Designing a nanobody against the UPF0235 protein HKL88_03175

The site on HKL88_03175, a UPF0235 protein from a Bacteroidia bacterium, poses a problem of mixed chemistry. Its strands and a connecting turn place greasy side chains among charged ones, with a helix alongside. A binder has to cover the nonpolar patches without stranding a charge or a hydrogen-bonding group. Nothing here has been made or tested, and all structures and binding effects are predictions.

Target: MLVIFVKVKPGASHNELHVESPNMLSVKIKAKPVDGQANRYLVDYLAEKLNISRSKITIQKGASSRMKRIALGMVQSEWDEILKKISA

Starting nanobody: QVQLQESGGGLVQPGGSLRLSCAASGDLSGFHSGGWYRQAPGHQRELVAVKFEGDEADYTESVKGRFTISRDNARKMVYLQMNSLKPEDTAVYYCNASERKRRRRRRKYTYYWGQGTQVTVSS

Numbering is sequential along each chain, not an antibody scheme. At the start, the nanobody's framework and CDR3 gather around the target's Pro22 turn, CDR1 reaches its Glu20, and CDR2 lies over its Phe5, Met24 and Met67. Each design mutates the working design, the best nanobody so far, and is compared with it.

1. Ala57→Thr in CDR2 and Ser98→Thr in CDR3 make the nanobody much less likely to bind, by the model. Ala57 has no steady contact, while Ser98 hydrogen-bonds to the backbone of the target's Glu20. Both mutations add a branched side chain, but the variant has no reliable pose, so neither can be singled out.

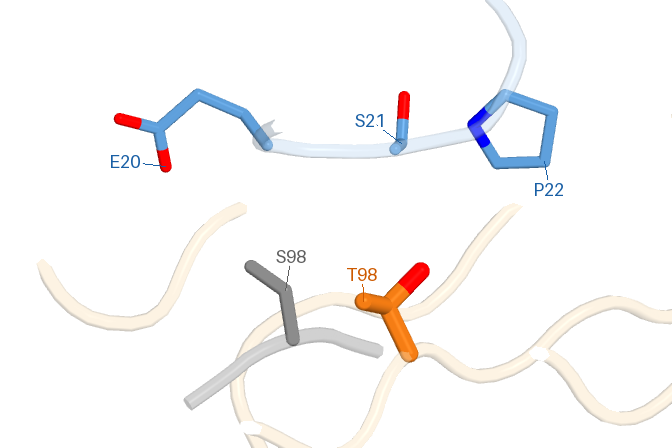
Ser98→Thr beside the target's Glu20, Ser21 and Pro22, with the old side chain gray, the new one orange and target residues blue. Dashes in these pictures mark polar contacts in a single prediction; the text counts only contacts that most of the models share.

2. With Ser33→Asp in CDR1 and Ser98→Arg, predicted binding is greatly reduced. Both serines lie by the target's Glu20, Ser33 only grazing it. The model cannot place the variant with confidence. Aspartate may be repelled by the glutamate, and arginine may be too long for the space.

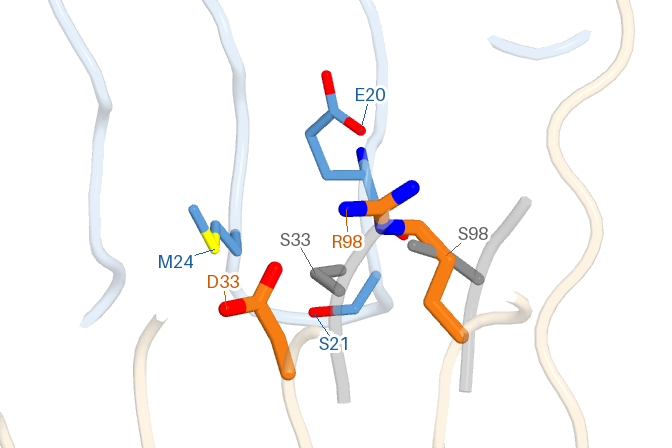
Ser98→Arg and Ser33→Asp near the target's Glu20, Ser21 and Met24.

3. Phe52→Tyr in CDR2 and Arg107→Ile in CDR3 are strongly disfavored by the calculation. Phe52 rests on the target's Met24 and Met67, where a hydroxyl could be costly to bury. Arg107 forms a salt bridge with the target's Glu16, though close to its like-charged Lys28, and isoleucine can make no such bridge. No dependable pose emerges.

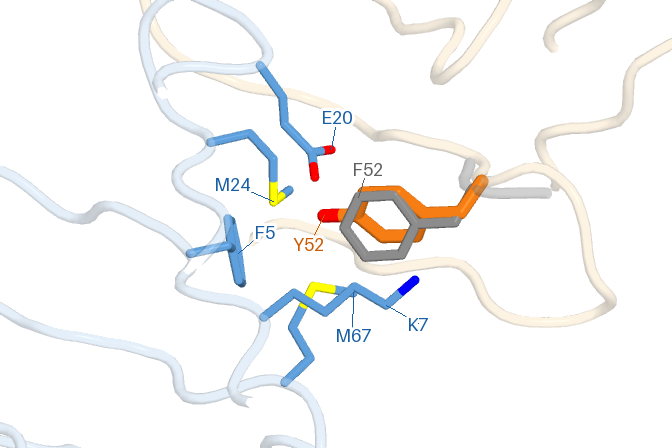
Phe52→Tyr, laid onto the earlier pose, with the target's Phe5, Lys7, Glu20, Met24 and Met67.

4. Asp58→Phe in CDR2 with Arg104→Gly in CDR3 is predicted to strengthen binding. Asp58 touches the target's Phe5 and pairs with its Arg69. The new ring gives up that salt bridge and covers Phe5, Met24 and Met67, a natural nonpolar match. The pose shifts, and the nanobody's Ser33 gains a hydrogen bond to the target's Glu20 backbone. Position 104 has no steady contact either way, so the ring is the likelier cause, though it is not isolated. Both mutations enter the working design.

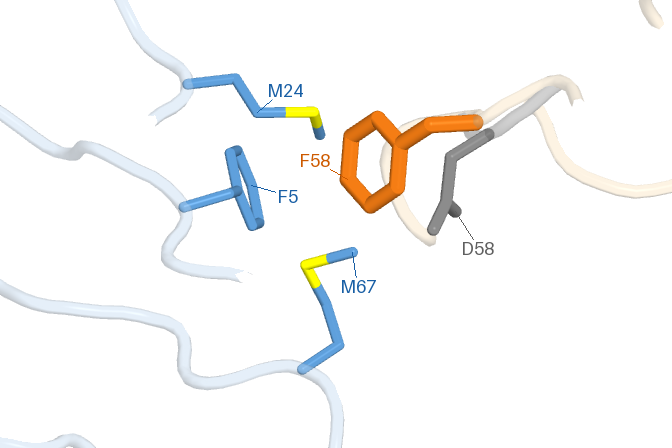
Asp58→Phe against the target's Phe5, Met24 and Met67, with the old binder laid onto the new pose.

5. For Phe58→Ser with Tyr111→Ile in CDR3, the predicted effect is strongly negative. Serine is too small to cover the patch under Phe58. Tyr111 lies against the target's Val19 and Pro22 and hydrogen-bonds to the Val19 backbone. Removing both rings probably costs too much packing, and the variant finds no convincing placement.

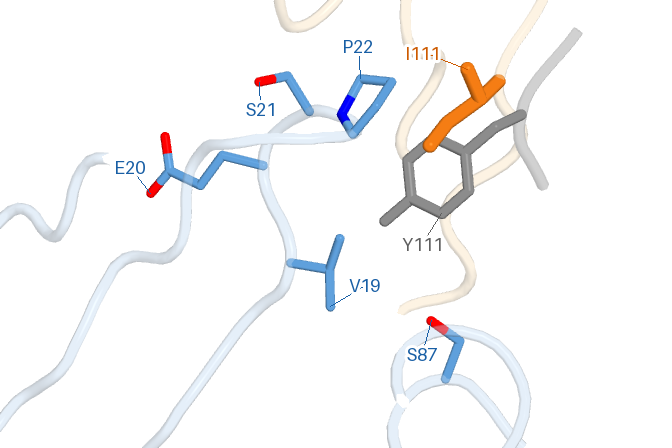
Tyr111→Ile by the target's Val19, Glu20, Ser21, Pro22 and Ser87.

6. Phe58→Gln and Tyr109→His in CDR3 are predicted to weaken binding substantially. Glutamine still reaches the target's Phe5 and Met67 but loses Met24. His109 hydrogen-bonds to the target's Glu20, whereas the tyrosine only brushes His18, Val19 and Ser87, and the nanobody's Asp55 gains a salt bridge to the target's Lys7. These polar gains apparently cannot repay the poorer nonpolar cover.

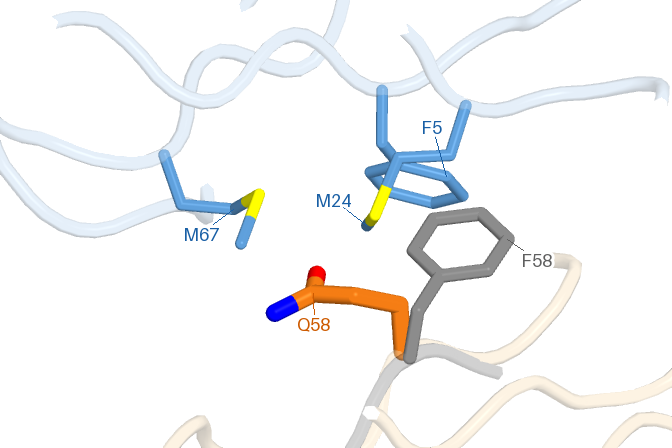
Phe58→Gln at the target's Phe5, Met24 and Met67, with the old binder laid onto the new pose.

7. Arg106→Lys and Tyr109→Ile, both in CDR3, leave predicted binding essentially unchanged. Arg106 scarcely reaches the target's Ala88, and lysine has no steady partner. Ile109 settles against the target's Val19, Glu20 and Ser87, more closely than the loosely held tyrosine, but to no net advantage. The working design stays as it is.

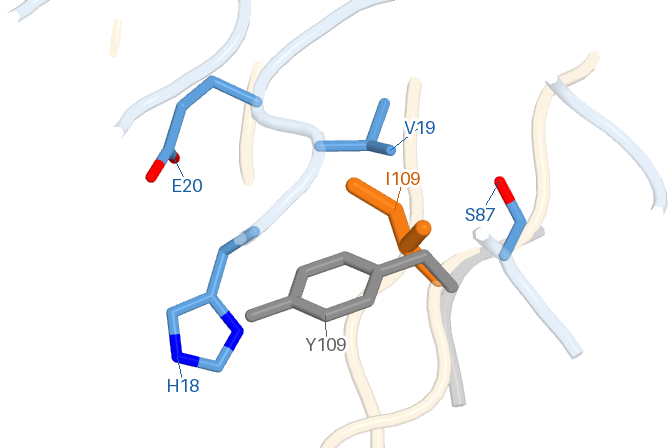
Tyr109→Ile beside the target's His18, Val19, Glu20 and Ser87.

8. Glu56→Asp and Phe58→Tyr, both in CDR2, are heavily disfavored by the calculation. The shorter acid loses the salt bridge to the target's Lys7. Tyr58 hydrogen-bonds to that lysine and keeps the target's Met24 and Met67, but leaves Phe5. Either loss could be responsible, even though both mutations look conservative.

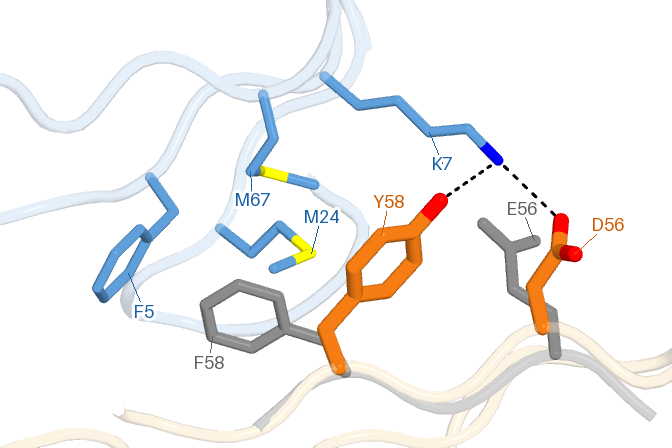
Phe58→Tyr and Glu56→Asp with the target's Phe5, Lys7, Met24 and Met67.

9. With Ser33→Asp and Tyr111→Phe, the model finds binding far less likely. Ser33 hydrogen-bonds to the backbone of the target's Glu20, and aspartate would bring a negative charge beside that acid. Phenylalanine keeps the ring at 111 but cannot hydrogen-bond to the target's Val19 backbone. Without a trustworthy pose, the two effects cannot be separated.

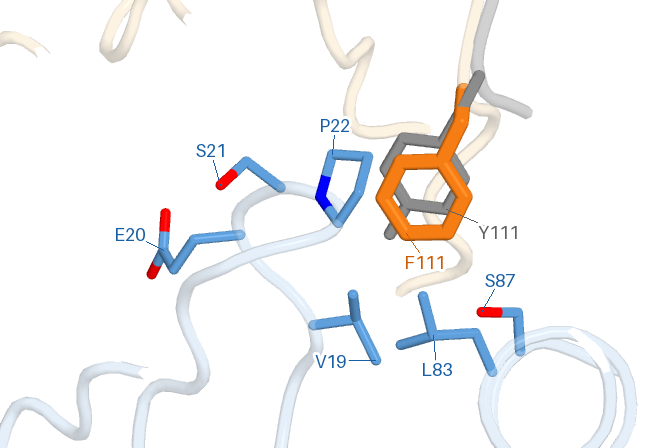
Tyr111→Phe among the target's Val19, Glu20, Ser21, Pro22, Leu83 and Ser87.

10. Val50→Ile in CDR2 with Tyr111→Asp sharply reduces predicted binding. Val50 sits against the target's Ser21, where extra bulk may not fit. Aspartate at 111 would replace a ring with a charge against the target's nonpolar Val19 and Pro22, which seems the larger problem. The pose is too uncertain to confirm this.

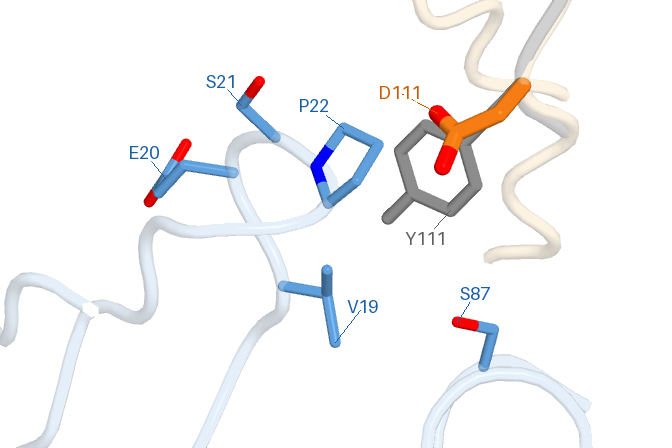
Tyr111→Asp, laid onto the earlier pose, near the target's Val19, Glu20, Ser21, Pro22 and Ser87.

11. The predicted effect of Asn96→Arg in CDR3 with Tyr111→Phe is severely negative. Asn96 and Tyr111 both lean on the target's Pro22. A long, charged arginine may crowd that turn, although the missing tyrosine hydroxyl is also a candidate. The model settles on no clear arrangement.

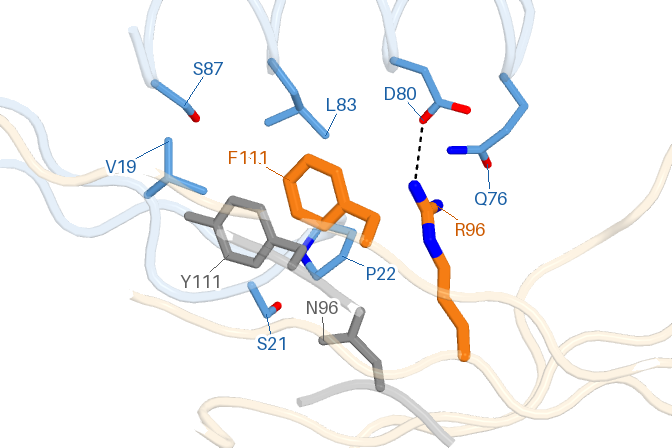
Tyr111→Phe and Asn96→Arg with the target's Val19, Ser21, Pro22, Gln76, Asp80, Leu83 and Ser87.

12. Phe52→Tyr with Asn96→Asp is predicted to weaken binding greatly. Phe52 now contacts the target's Glu20 and Met24, and Asn96 its Pro22. Aspartate keeps asparagine's shape but would put a charge against the proline. As in design 3, a variant carrying Tyr52 has no reliable pose, which casts suspicion on the hydroxyl too.

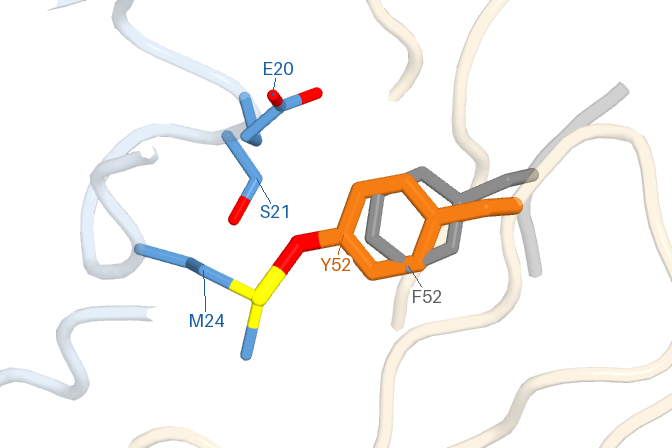
Phe52→Tyr next to the target's Glu20, Ser21 and Met24.

13. With Arg107→Tyr and Tyr111→Phe, predicted binding is improved. Arg107 has no steady contact in the working design, whereas tyrosine lies against the target's His18. Phe111 gives up the backbone hydrogen bond, keeps the target's Val19 and Pro22, and adds Leu83 on its helix. Between them, the nanobody's Tyr109 now hydrogen-bonds to His18 and the Val19 backbone. Phe111 is therefore acceptable in this company, suggesting that Asp33 and Arg96 were the trouble in designs 9 and 11. Both mutations are carried forward.

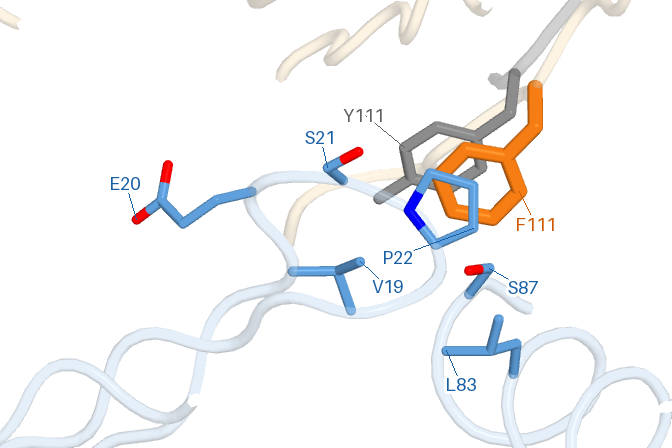
Tyr111→Phe with the target's Val19, Glu20, Ser21, Pro22, Leu83 and Ser87.

14. Asn96→Met and Tyr109→Leu make binding much less likely, by the model. Methionine keeps the contact with the target's Pro22. Leucine still touches the target's Val19 and makes a main-chain hydrogen bond with Ser87, but loses His18 and the hydrogen bond to Val19. Tyr109 is better engaged than it was in design 7, which may explain why an aliphatic replacement now appears costly.

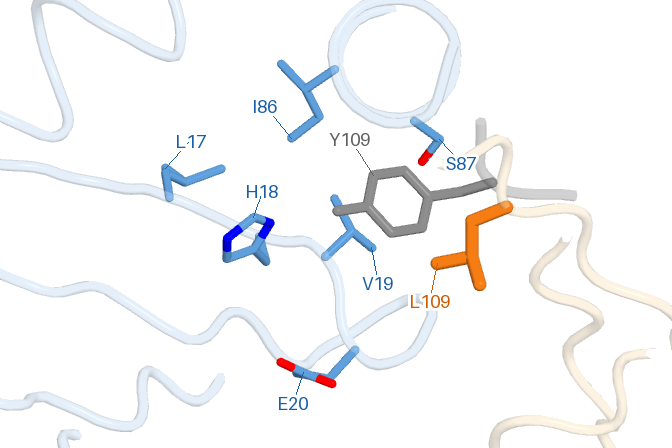
Tyr109→Leu alongside the target's Leu17, His18, Val19, Glu20, Ile86 and Ser87.

15. The calculation strongly disfavors Asn96→Arg with Tyr109→Trp. Arg96 stays on the target's Pro22 and gains a salt bridge to its Asp80. Trp109 keeps the hydrogen bond to the target's Val19 backbone but loses His18. The pose shifts, and the nanobody's His32 and Ser33 both let go of the target's Glu20. The larger side chains seem to win local contacts at the expense of the overall fit.

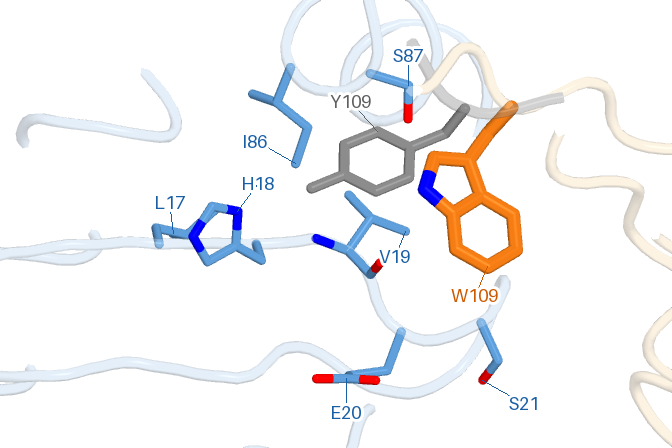
Tyr109→Trp with the target's Leu17, His18, Val19, Glu20, Ser21, Ile86 and Ser87.

16. For Gly34→Phe in CDR1 with Ser98→Thr, the predicted effect is positive. Position 34 has no steady target contact before or after, and Thr98, like the serine, only skims the target's Glu20, Ser21 and Pro22. The framework's Arg45 gains contact with the target's Gln76, but the contacts do not really explain the result. Thr98 also appeared in design 1, so its effect may depend on the pose or the accompanying mutation. Both mutations join the working design.

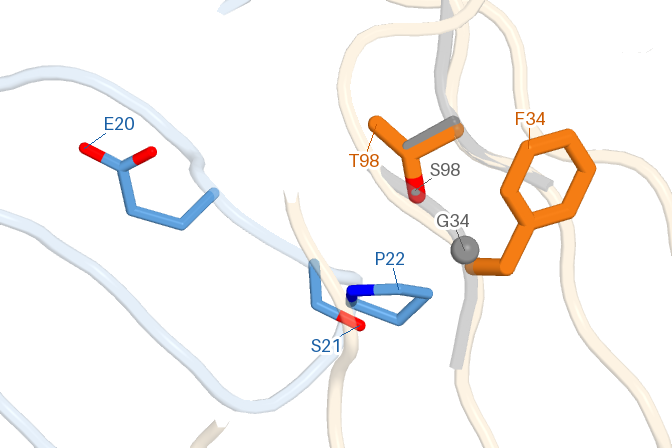
Ser98→Thr and Gly34→Phe, shown with the target's Glu20, Ser21 and Pro22.

Design 16 is the best overall, with a confidently modelled interface and predicted binding far better than at the start. It carries Gly34→Phe, Asp58→Phe, Ser98→Thr, Arg104→Gly, Arg107→Tyr and Tyr111→Phe.

Final nanobody: QVQLQESGGGLVQPGGSLRLSCAASGDLSGFHSFGWYRQAPGHQRELVAVKFEGDEAFYTESVKGRFTISRDNARKMVYLQMNSLKPEDTAVYYCNATERKRRGRRYKYTFYWGQGTQVTVSS

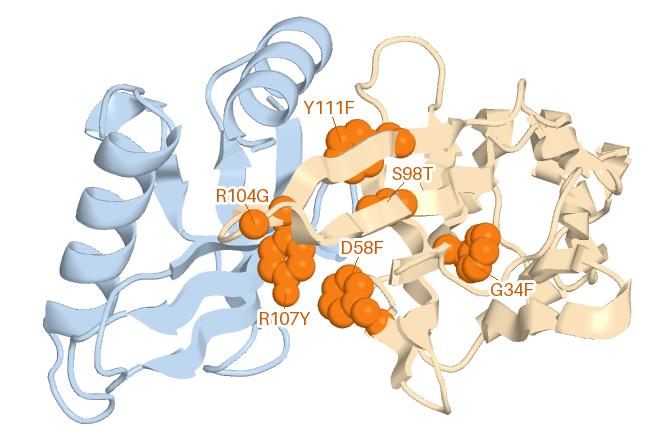
The final complex, with the target pale blue, the binder pale orange and the side chains that differ from the start as orange spheres.

For this target, the predictions favor aromatic cover with polar contacts around it. The nanobody's Phe58 suits the target's Phe5, Met24 and Met67, with Phe52 beside it and Glu56 long enough to reach the target's Lys7. In CDR3, Phe111 covers the target's Val19, Pro22 and Leu83, Tyr107 meets its His18, and Tyr109 supplies both packing and hydrogen bonds. The framework's Tyr37 and Trp113 enclose the target's Pro22 along with the compact, neutral Asn96, while the nanobody's His32, Ser33 and Arg100 hold the target's Glu20.

The predictions argue against small or polar replacements at binder position 58, a hydroxyl at 52, an acid at 33, charge or bulk at 96, and losing the ring at 111. Because the mutations come in pairs, these preferences are inferences. A new salt bridge or hydrogen bond is not enough, by the model, when existing packing or the hold on the target's Glu20 is lost along the way.